# Side-chain changes in a nanobody against a Pseudomonadaceae carrier domain-containing protein

The target was a carrier domain-containing protein from Pseudomonadaceae.

Target sequence: MFNQVKALTESAVRQQDLLLGTPIDLSRGEDSRLYGVDGSIDSLTLVSIIVDVEEKLRSQLGVEVRLADTTDLPETATPFATLGTLIAYIMDRLSAAQASVQAV

Starting nanobody, numbered sequentially along the chain: QVQLQESGGGLVQAGGSLRLSCAASGYLIGIFIMAWYRQAPGKEREFVAAISSSGSTEYADSVKGRFTISRDNAKNTVYLQMNSLKPEDTAVYYCAAFRISRVSISVYWGQGTQVTVSS

The predicted pose of the binder on its target:
Amino acid sequence: MFNQVKALTESAVRQQDLLLGTPIDLSRGEDSRLYGVDGSIDSLTLVSIIVDVEEKLRSQLGVEVRLADTTDLPETATPFATLGTLIAYIMDRLSAAQASVQAV
Amino acid sequence: QVQLQESGGGLVQAGGSLRLSCAASGYLIGIFIMAWYRQAPGKEREFVAAISSSGSTEYADSVKGRFTISRDNAKNTVYLQMNSLKPEDTAVYYCAAFRISRVSISVYWGQGTQVTVSS
Repeated sequence: MFNQVKALTESAVRQQDLLLGTPIDLSRGEDSRLYGVDGSIDSLTLVSIIVDVEEKLRSQLGVEVRLADTTDLPETATPFATLGTLIAYIMDRLSAAQASVQAV
Repeated sequence: QVQLQESGGGLVQAGGSLRLSCAASGYLIGIFIMAWYRQAPGKEREFVAAISSSGSTEYADSVKGRFTISRDNAKNTVYLQMNSLKPEDTAVYYCAAFRISRVSISVYWGQGTQVTVSS
């Protein structure tokens, strides 16, 4: 699951390279900065990545998740700050979505 | 809280034009990133166009030069002008509104409007 989510997420980030004309810097692996103070992407790019990951999860893994809703997170949370925090956030949402389906 | 209602879809011949509208209620769109996505049967939902709160725009390569996104904050509405339509543009078109802070994101989706381009 983690490797699939990592691959999905990296694919979504790489897809934005085609639109931006300059590759998003992933040279630091999971420590690579994405959105925020020292991040390399803007808000338009972030929403594009998030929506693309949601769609890939639905189409490739058959899981419906809402990643573009962080209203339940504390203000100190930074789910989009790095590639690693984004992957961890996605994994958490997948676990919650699957647990909710099983509980019904 | 934001409610989005798409309109302007329909059947059109290849080479034709349509203008989609997305009327928002429950909140003013001026602080939102507004976007259009589309989904054809059996395919993934794909990005079409977006416009930031400052007016910056971005387009999918497949629609550049043919589609134009615009916003009218006074009417609380965003538009997608679609010219030179092709059969591959056939899809349900969804309006989306994104509110982004430093650490959070919220998204609201419309229910979609069908666009069918006949050859």

All structures and binding outcomes here came from computational predictions of each variant's interface, and none was measured.

## Design 1: p.Ser106Gly

For p.Ser106Gly in CDR3, the predicted effect on binding was unfavorable. The serine had only grazed target Ala68 and Thr71, yet with glycine the binder could not be placed reliably. Such faint contacts hardly explained the loss, though glycine may have made this stretch too flexible. The starting design remained the running best.

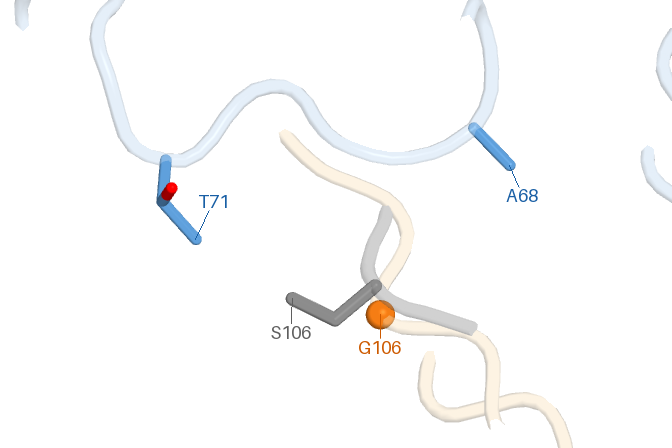
The p.Ser106Gly change beside target Ala68 and Thr71, with the old side chain gray, the new one orange and target residues blue. Dashes in these pictures mark polar contacts in a single prediction; the description keeps to bonds found in a majority of the models.

## Design 2: p.Arg102Asn

The p.Arg102Asn variant was modelled as on par with the running best. This CDR3 arginine had brushed target Tyr35 and Val37, and asparagine still brushed Tyr35, suggesting that the long, charged side chain contributed little.

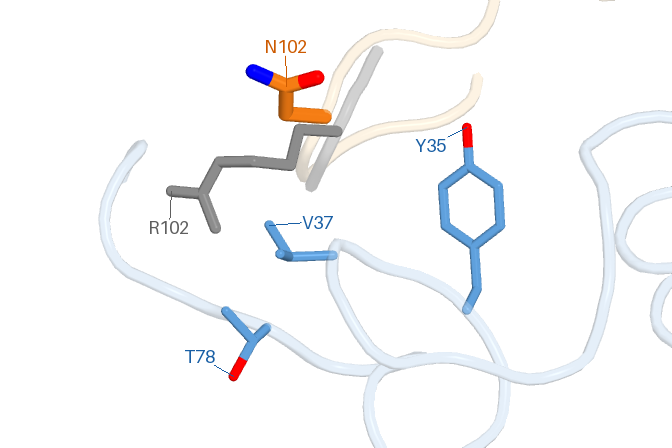
The p.Arg102Asn change near target Tyr35, Val37 and Thr78.

## Design 3: p.Ile105Val

With p.Ile105Val in CDR3, the binder was predicted to grip about as well as before. Valine lost the packing on target Thr70 but kept a backbone hydrogen bond to it and still rested against Ala68 and Phe80. A shorter branched hydrophobe apparently sufficed, although isoleucine was retained.

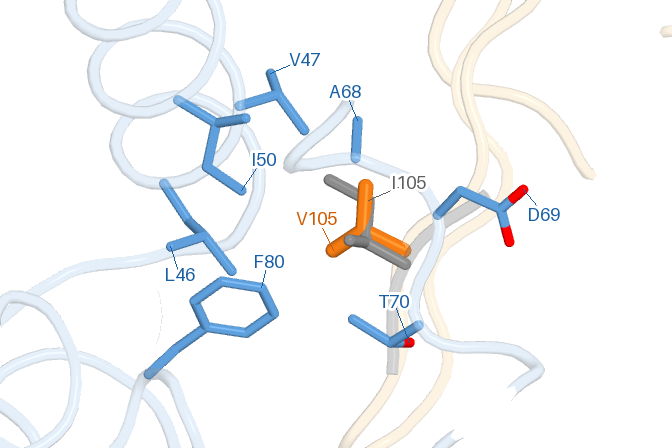
The p.Ile105Val change with target Ala68, Thr70 and Phe80.

## Design 4: p.Val103Glu

The p.Val103Glu variant was computed to be as good a binder as the running best. Valine, in CDR3, had skimmed target Thr70, Glu75 and Ala77 through Pro79, whereas glutamate packed against Thr78. The closer contact brought no evident benefit, and valine stayed.

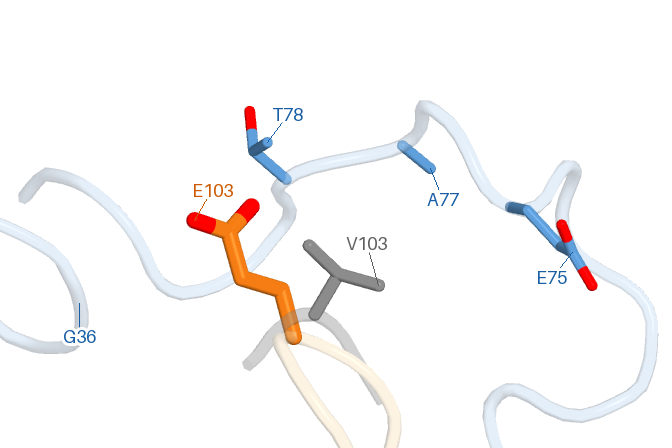
The p.Val103Glu change near target Glu75, Ala77 and Thr78.

## Design 5: p.Val107Trp

After p.Val107Trp, affinity was expected to decrease. This CDR3 valine had packed on target Ala68, with a hydrogen bond joining their backbones, while tryptophan gave no trustworthy bound arrangement. With the main chains so close, there was probably no room for an indole.

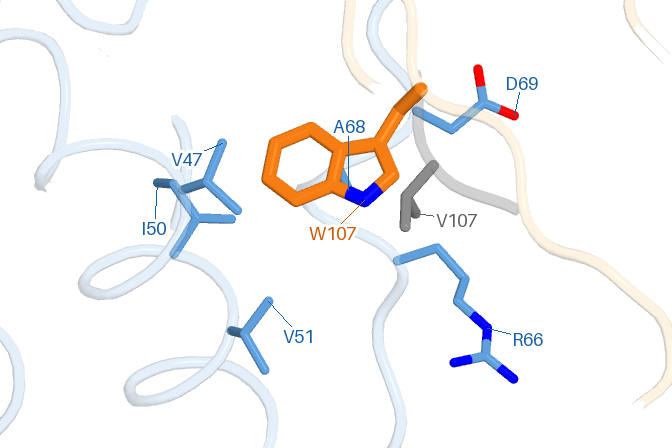
The p.Val107Trp change among target Val47, Ile50, Val51, Arg66 and Ala68.

## Design 6: p.Ile105Pro

For p.Ile105Pro, the computed verdict was unfavorable. Isoleucine had packed against target Ala68, Thr70 and Phe80 and hydrogen-bonded through its backbone to Thr70; the proline variant's placement was uncertain. Proline lacks an amide hydrogen and restricts the main chain, either of which could have spoiled that pairing.

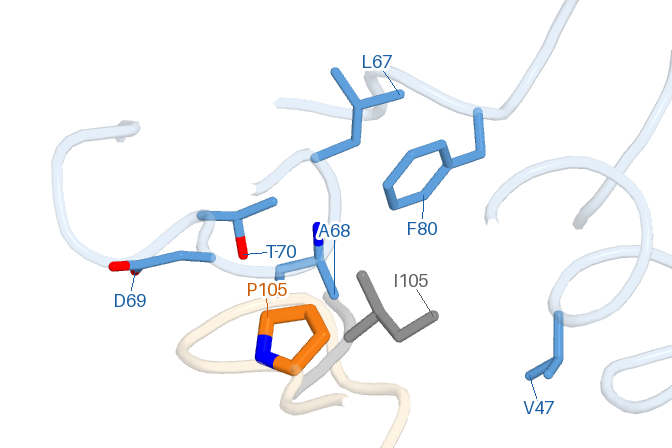
The p.Ile105Pro change beside target Ala68, Thr70 and Phe80.

## Design 7: p.Glu58Arg

The CDR2 variant p.Glu58Arg was predicted to bind more tightly than the running best. Glutamate had made only glancing contact with target Leu19, Leu20 and Leu44. Arginine packed on Leu19 and Leu44, formed a salt bridge with Asp42 and hydrogen-bonded to Thr45. Its aliphatic stem and positive tip seemed well matched to leucines bordering an acidic residue, and the change was carried forward.

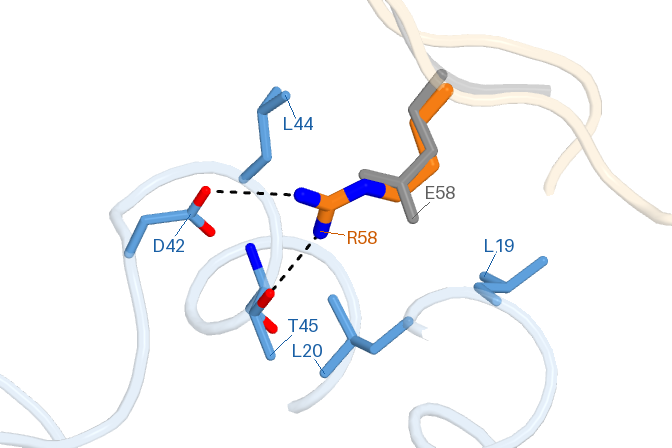
The p.Glu58Arg change with target Leu19, Asp42, Leu44 and Thr45.

## Design 8: p.Ser106Asn

With p.Ser106Asn, the modelled grip was about the same. Asparagine added target Asp69 and Thr70 to serine's neighbors, Ala68 and Thr71, but touched them all only lightly. Either small polar residue appeared adequate, and serine stayed.

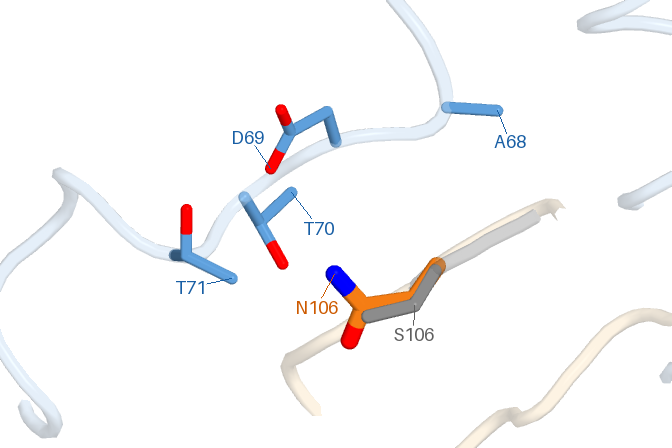
The p.Ser106Asn change alongside target Ala68 through Thr71.

## Design 9: p.Val107Gly

The p.Val107Gly variant was a better predicted binder than the running best, and replaced it. Glycine gave up valine's packing on target Ala68, kept the main-chain hydrogen bond to it and added a backbone bond to Arg66. Binder Phe98 now packed on Ala68, although binder Arg45 came near the like charge of target Arg58. Removing bulk plausibly let CDR3 settle closer.

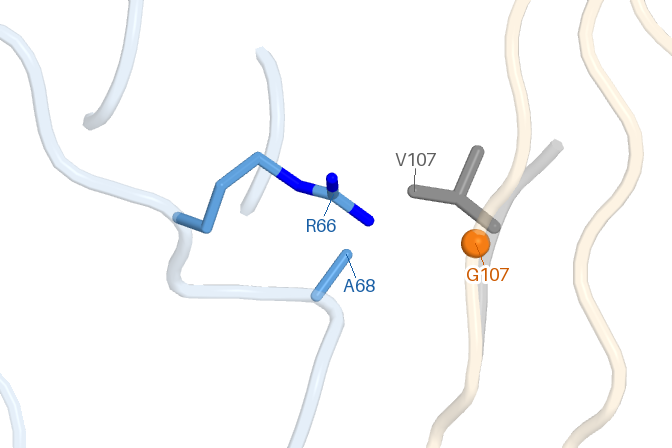
The p.Val107Gly change beside target Arg66 and Ala68.

## Design 10: p.Ser52Ile

Following p.Ser52Ile in CDR2, predicted affinity fell. Both side chains packed on target Leu44, and the variant even gained packing from binder Ala50 onto Leu44 and from binder Ile105 onto target Thr70. The contacts did not explain the loss.

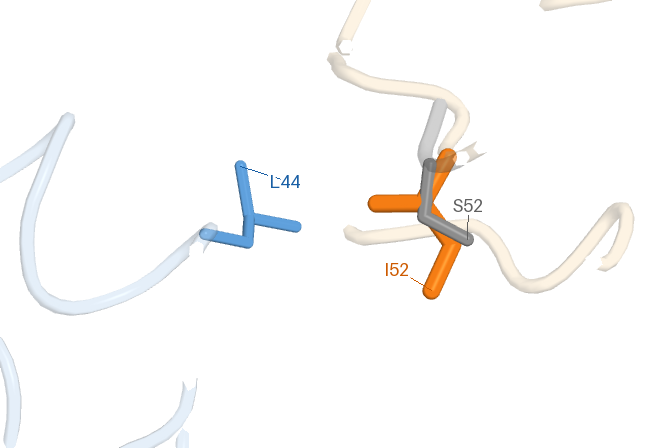
The p.Ser52Ile change next to target Leu44.

## Design 11: p.Phe98Tyr

The modelled verdict on p.Phe98Tyr in CDR3 was unfavorable. Tyrosine lay against target Val47, Val51 and Ala68, just as phenylalanine had. Since the partners were unchanged, the cost may have come from bringing a hydroxyl onto a nonpolar patch without a compensating hydrogen bond.

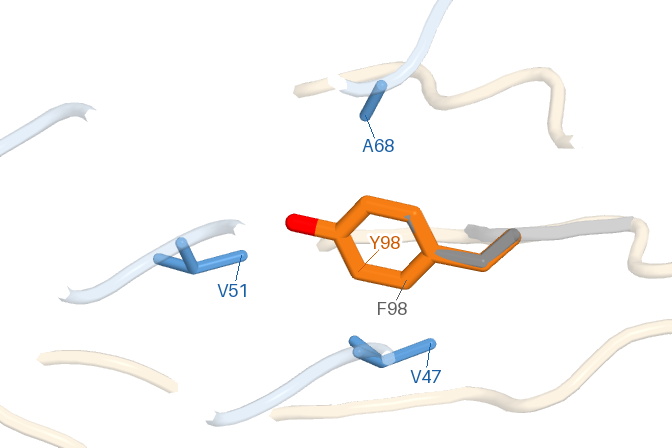
The p.Phe98Tyr change with target Val47, Val51 and Ala68.

## Design 12: p.Phe98Val

The p.Phe98Val variant was computed to bind far more loosely than the running best. Valine retained target Val47 but lost Val51 and Ala68. Hydrophobicity alone was apparently insufficient without the ring's reach across the patch.

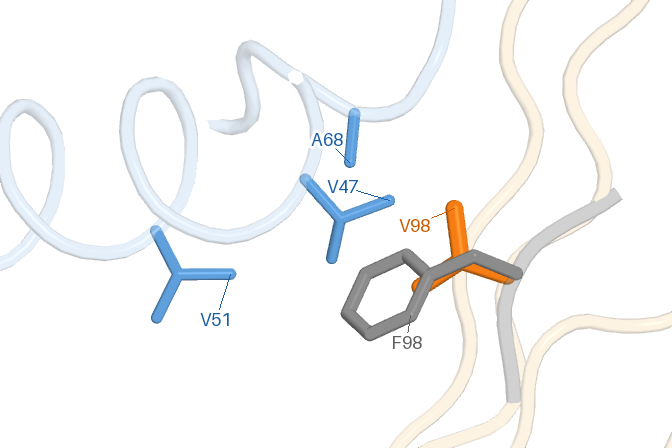
The p.Phe98Val change with target Val47, Val51 and Ala68.

## Design 13: p.Arg58Leu

With p.Arg58Leu, the binder's predicted grip was far worse. Leucine packed on target Leu20 and Leu44 but could make neither the salt bridge to Asp42 nor the hydrogen bond to Thr45. Much of arginine's value therefore seemed to lie in its charged tip.

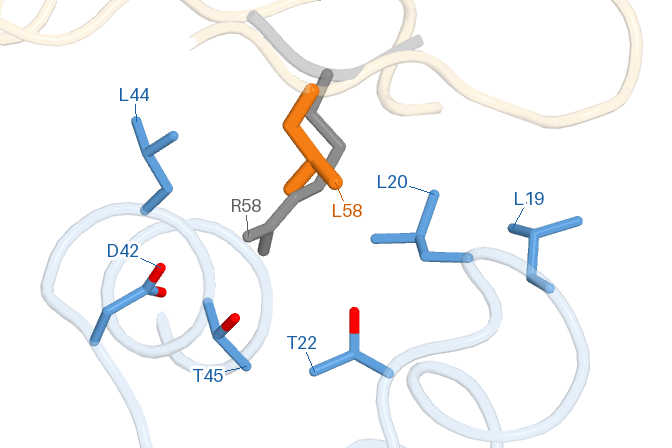
The p.Arg58Leu change near target Leu20, Asp42, Leu44 and Thr45.

## Design 14: p.Gly107Ser

The p.Gly107Ser variant matched the running best in predicted binding. Serine preserved the backbone bonds to target Arg66 and Ala68, added side-chain hydrogen bonds to both and packed on Ala68. The close approach of binder Arg45 to target Arg58 also disappeared. These apparent gains brought no net advantage, perhaps because the hydroxyl had to shed water, and glycine stayed.

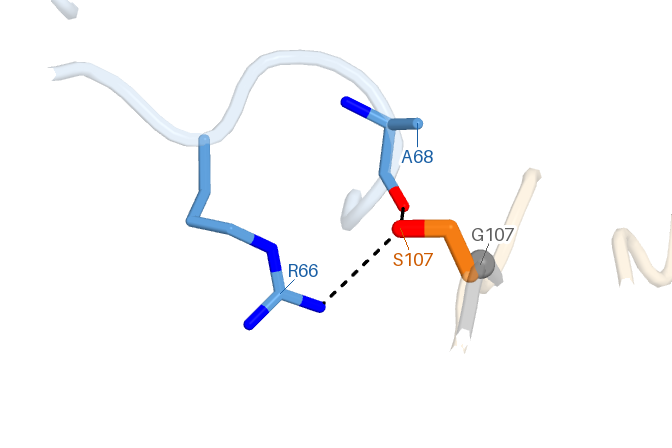
The p.Gly107Ser change beside target Arg66 and Ala68.

## Design 15: p.Arg102Tyr

After p.Arg102Tyr, affinity was expected to stay put. Like arginine, tyrosine only grazed target Tyr35, so offering a neighboring aromatic ring seemingly produced no useful stacking. The change was not kept.

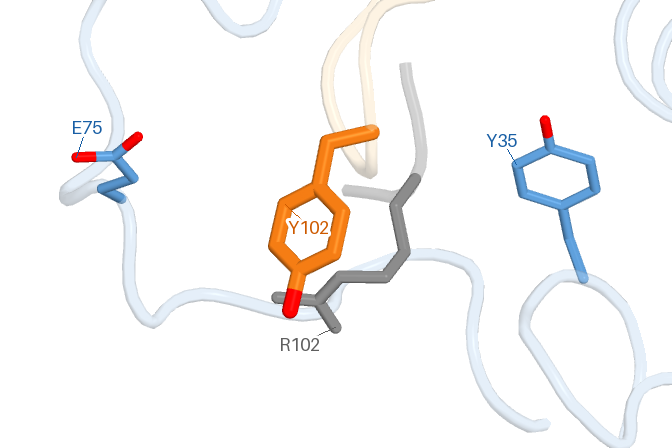
The p.Arg102Tyr change near target Tyr35 and Glu75.

## Design 16: p.Arg58His

For p.Arg58His, the binding prediction was unfavorable. Histidine kept the packing on target Leu44 but lost the polar links to Asp42 and Thr45. Being shorter and mostly uncharged at neutral pH, it was presumably a poor substitute for arginine.

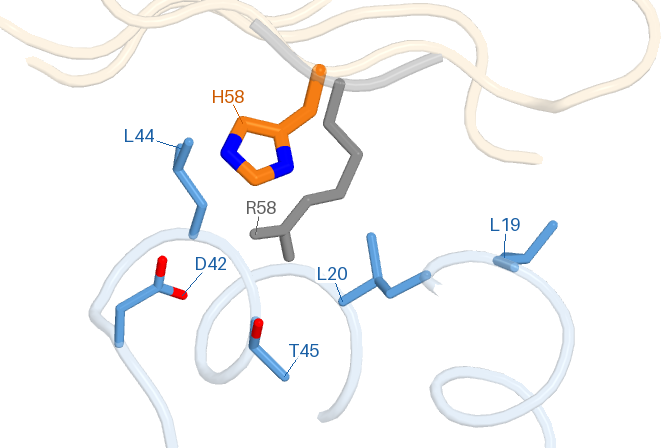
The p.Arg58His change near target Asp42, Leu44 and Thr45.

## Design 17: p.Phe98Ile

The p.Phe98Ile variant was modelled as a much looser binder than the running best. Although larger than valine, isoleucine likewise held only target Val47 and lost Val51 and Ala68. This strengthened the inference that the patch needed a broad, nonpolar ring.

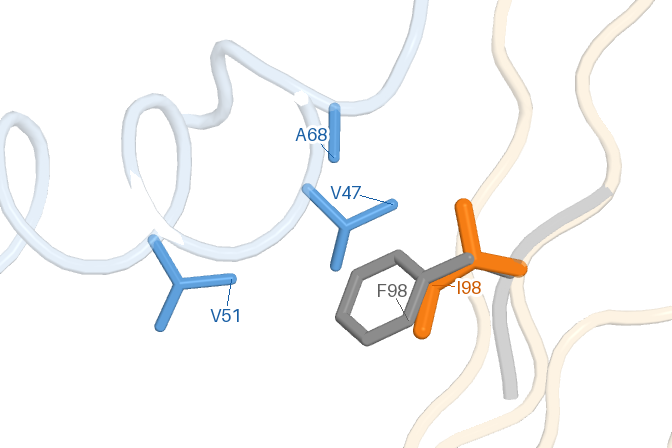
The p.Phe98Ile change with target Val47, Val51 and Ala68.

## Design 18: p.Arg102Pro

With p.Arg102Pro, the binder was predicted to grip better, and this design became the running best. Where arginine had merely brushed target Tyr35, proline packed against Tyr35 and Gly36, although binder Ile100 lost its packing on target Ser43 and Val47. The compact ring may have fitted this target loop or steadied CDR3 in a way that asparagine and tyrosine could not.

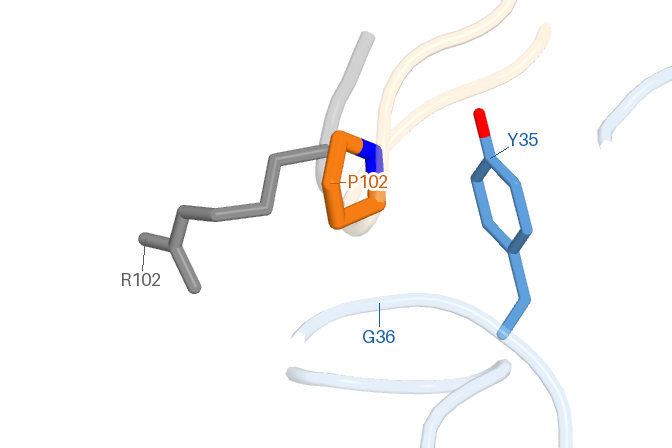
The p.Arg102Pro change beside target Tyr35 and Gly36.

## Design 19: p.Ser104Trp

The CDR3 variant p.Ser104Trp was a worse predicted binder than the running best. Despite its size, tryptophan touched target Thr70 and Phe80 only lightly, as serine had, while binder Arg45 gained a salt bridge to target Glu55. Nothing in these contacts accounted for the decline.

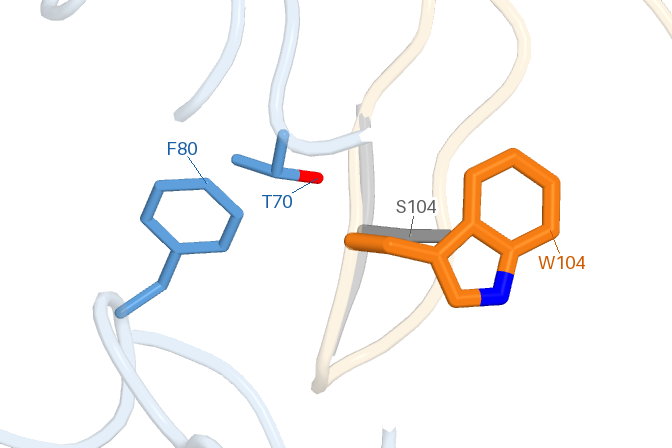
The p.Ser104Trp change near target Thr70 and Phe80.

## The overall best design

The best design combined p.Glu58Arg, p.Arg102Pro and p.Val107Gly. It was predicted to bind far better than the start, with moderate confidence in the modelled interface.

Final sequence: QVQLQESGGGLVQAGGSLRLSCAASGYLIGIFIMAWYRQAPGKEREFVAAISSSGSTRYADSVKGRFTISRDNAKNTVYLQMNSLKPEDTAVYYCAAFRISPVSISGYWGQGTQVTVSS

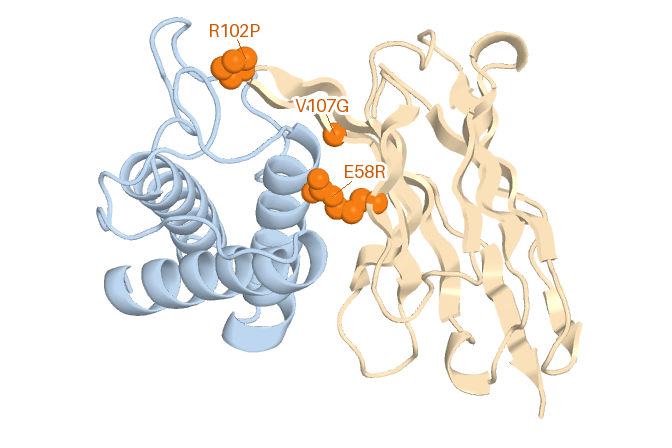
The whole final complex, with the target pale blue, the binder pale orange and side chains differing from the start as orange spheres.

## What this target wants from a binder

The predictions favored two binder anchors above all: arginine at 58, reaching target Asp42 and Thr45, and phenylalanine at 98, spanning target Val47, Val51 and Ala68. Further along CDR3, they favored proline at 102 against target Tyr35 and Gly36, isoleucine or valine at 105 against Ala68 and Phe80, and glycine or serine at 107. The backbones at 105 and 107 hydrogen-bonded to the target loop from Arg66 to Thr70.

Binder Ile33 and Ile100 and framework residues Tyr37, Glu44, Arg45, Phe47 and Trp109 also contacted the target's helices, but their preferences went untested.

The changes most worth avoiding were valine or isoleucine at binder position 98 and leucine at 58. The predictions also disfavored tyrosine at 98, histidine at 58, added bulk at 52, 104 or 107, proline at 105 and glycine at 106.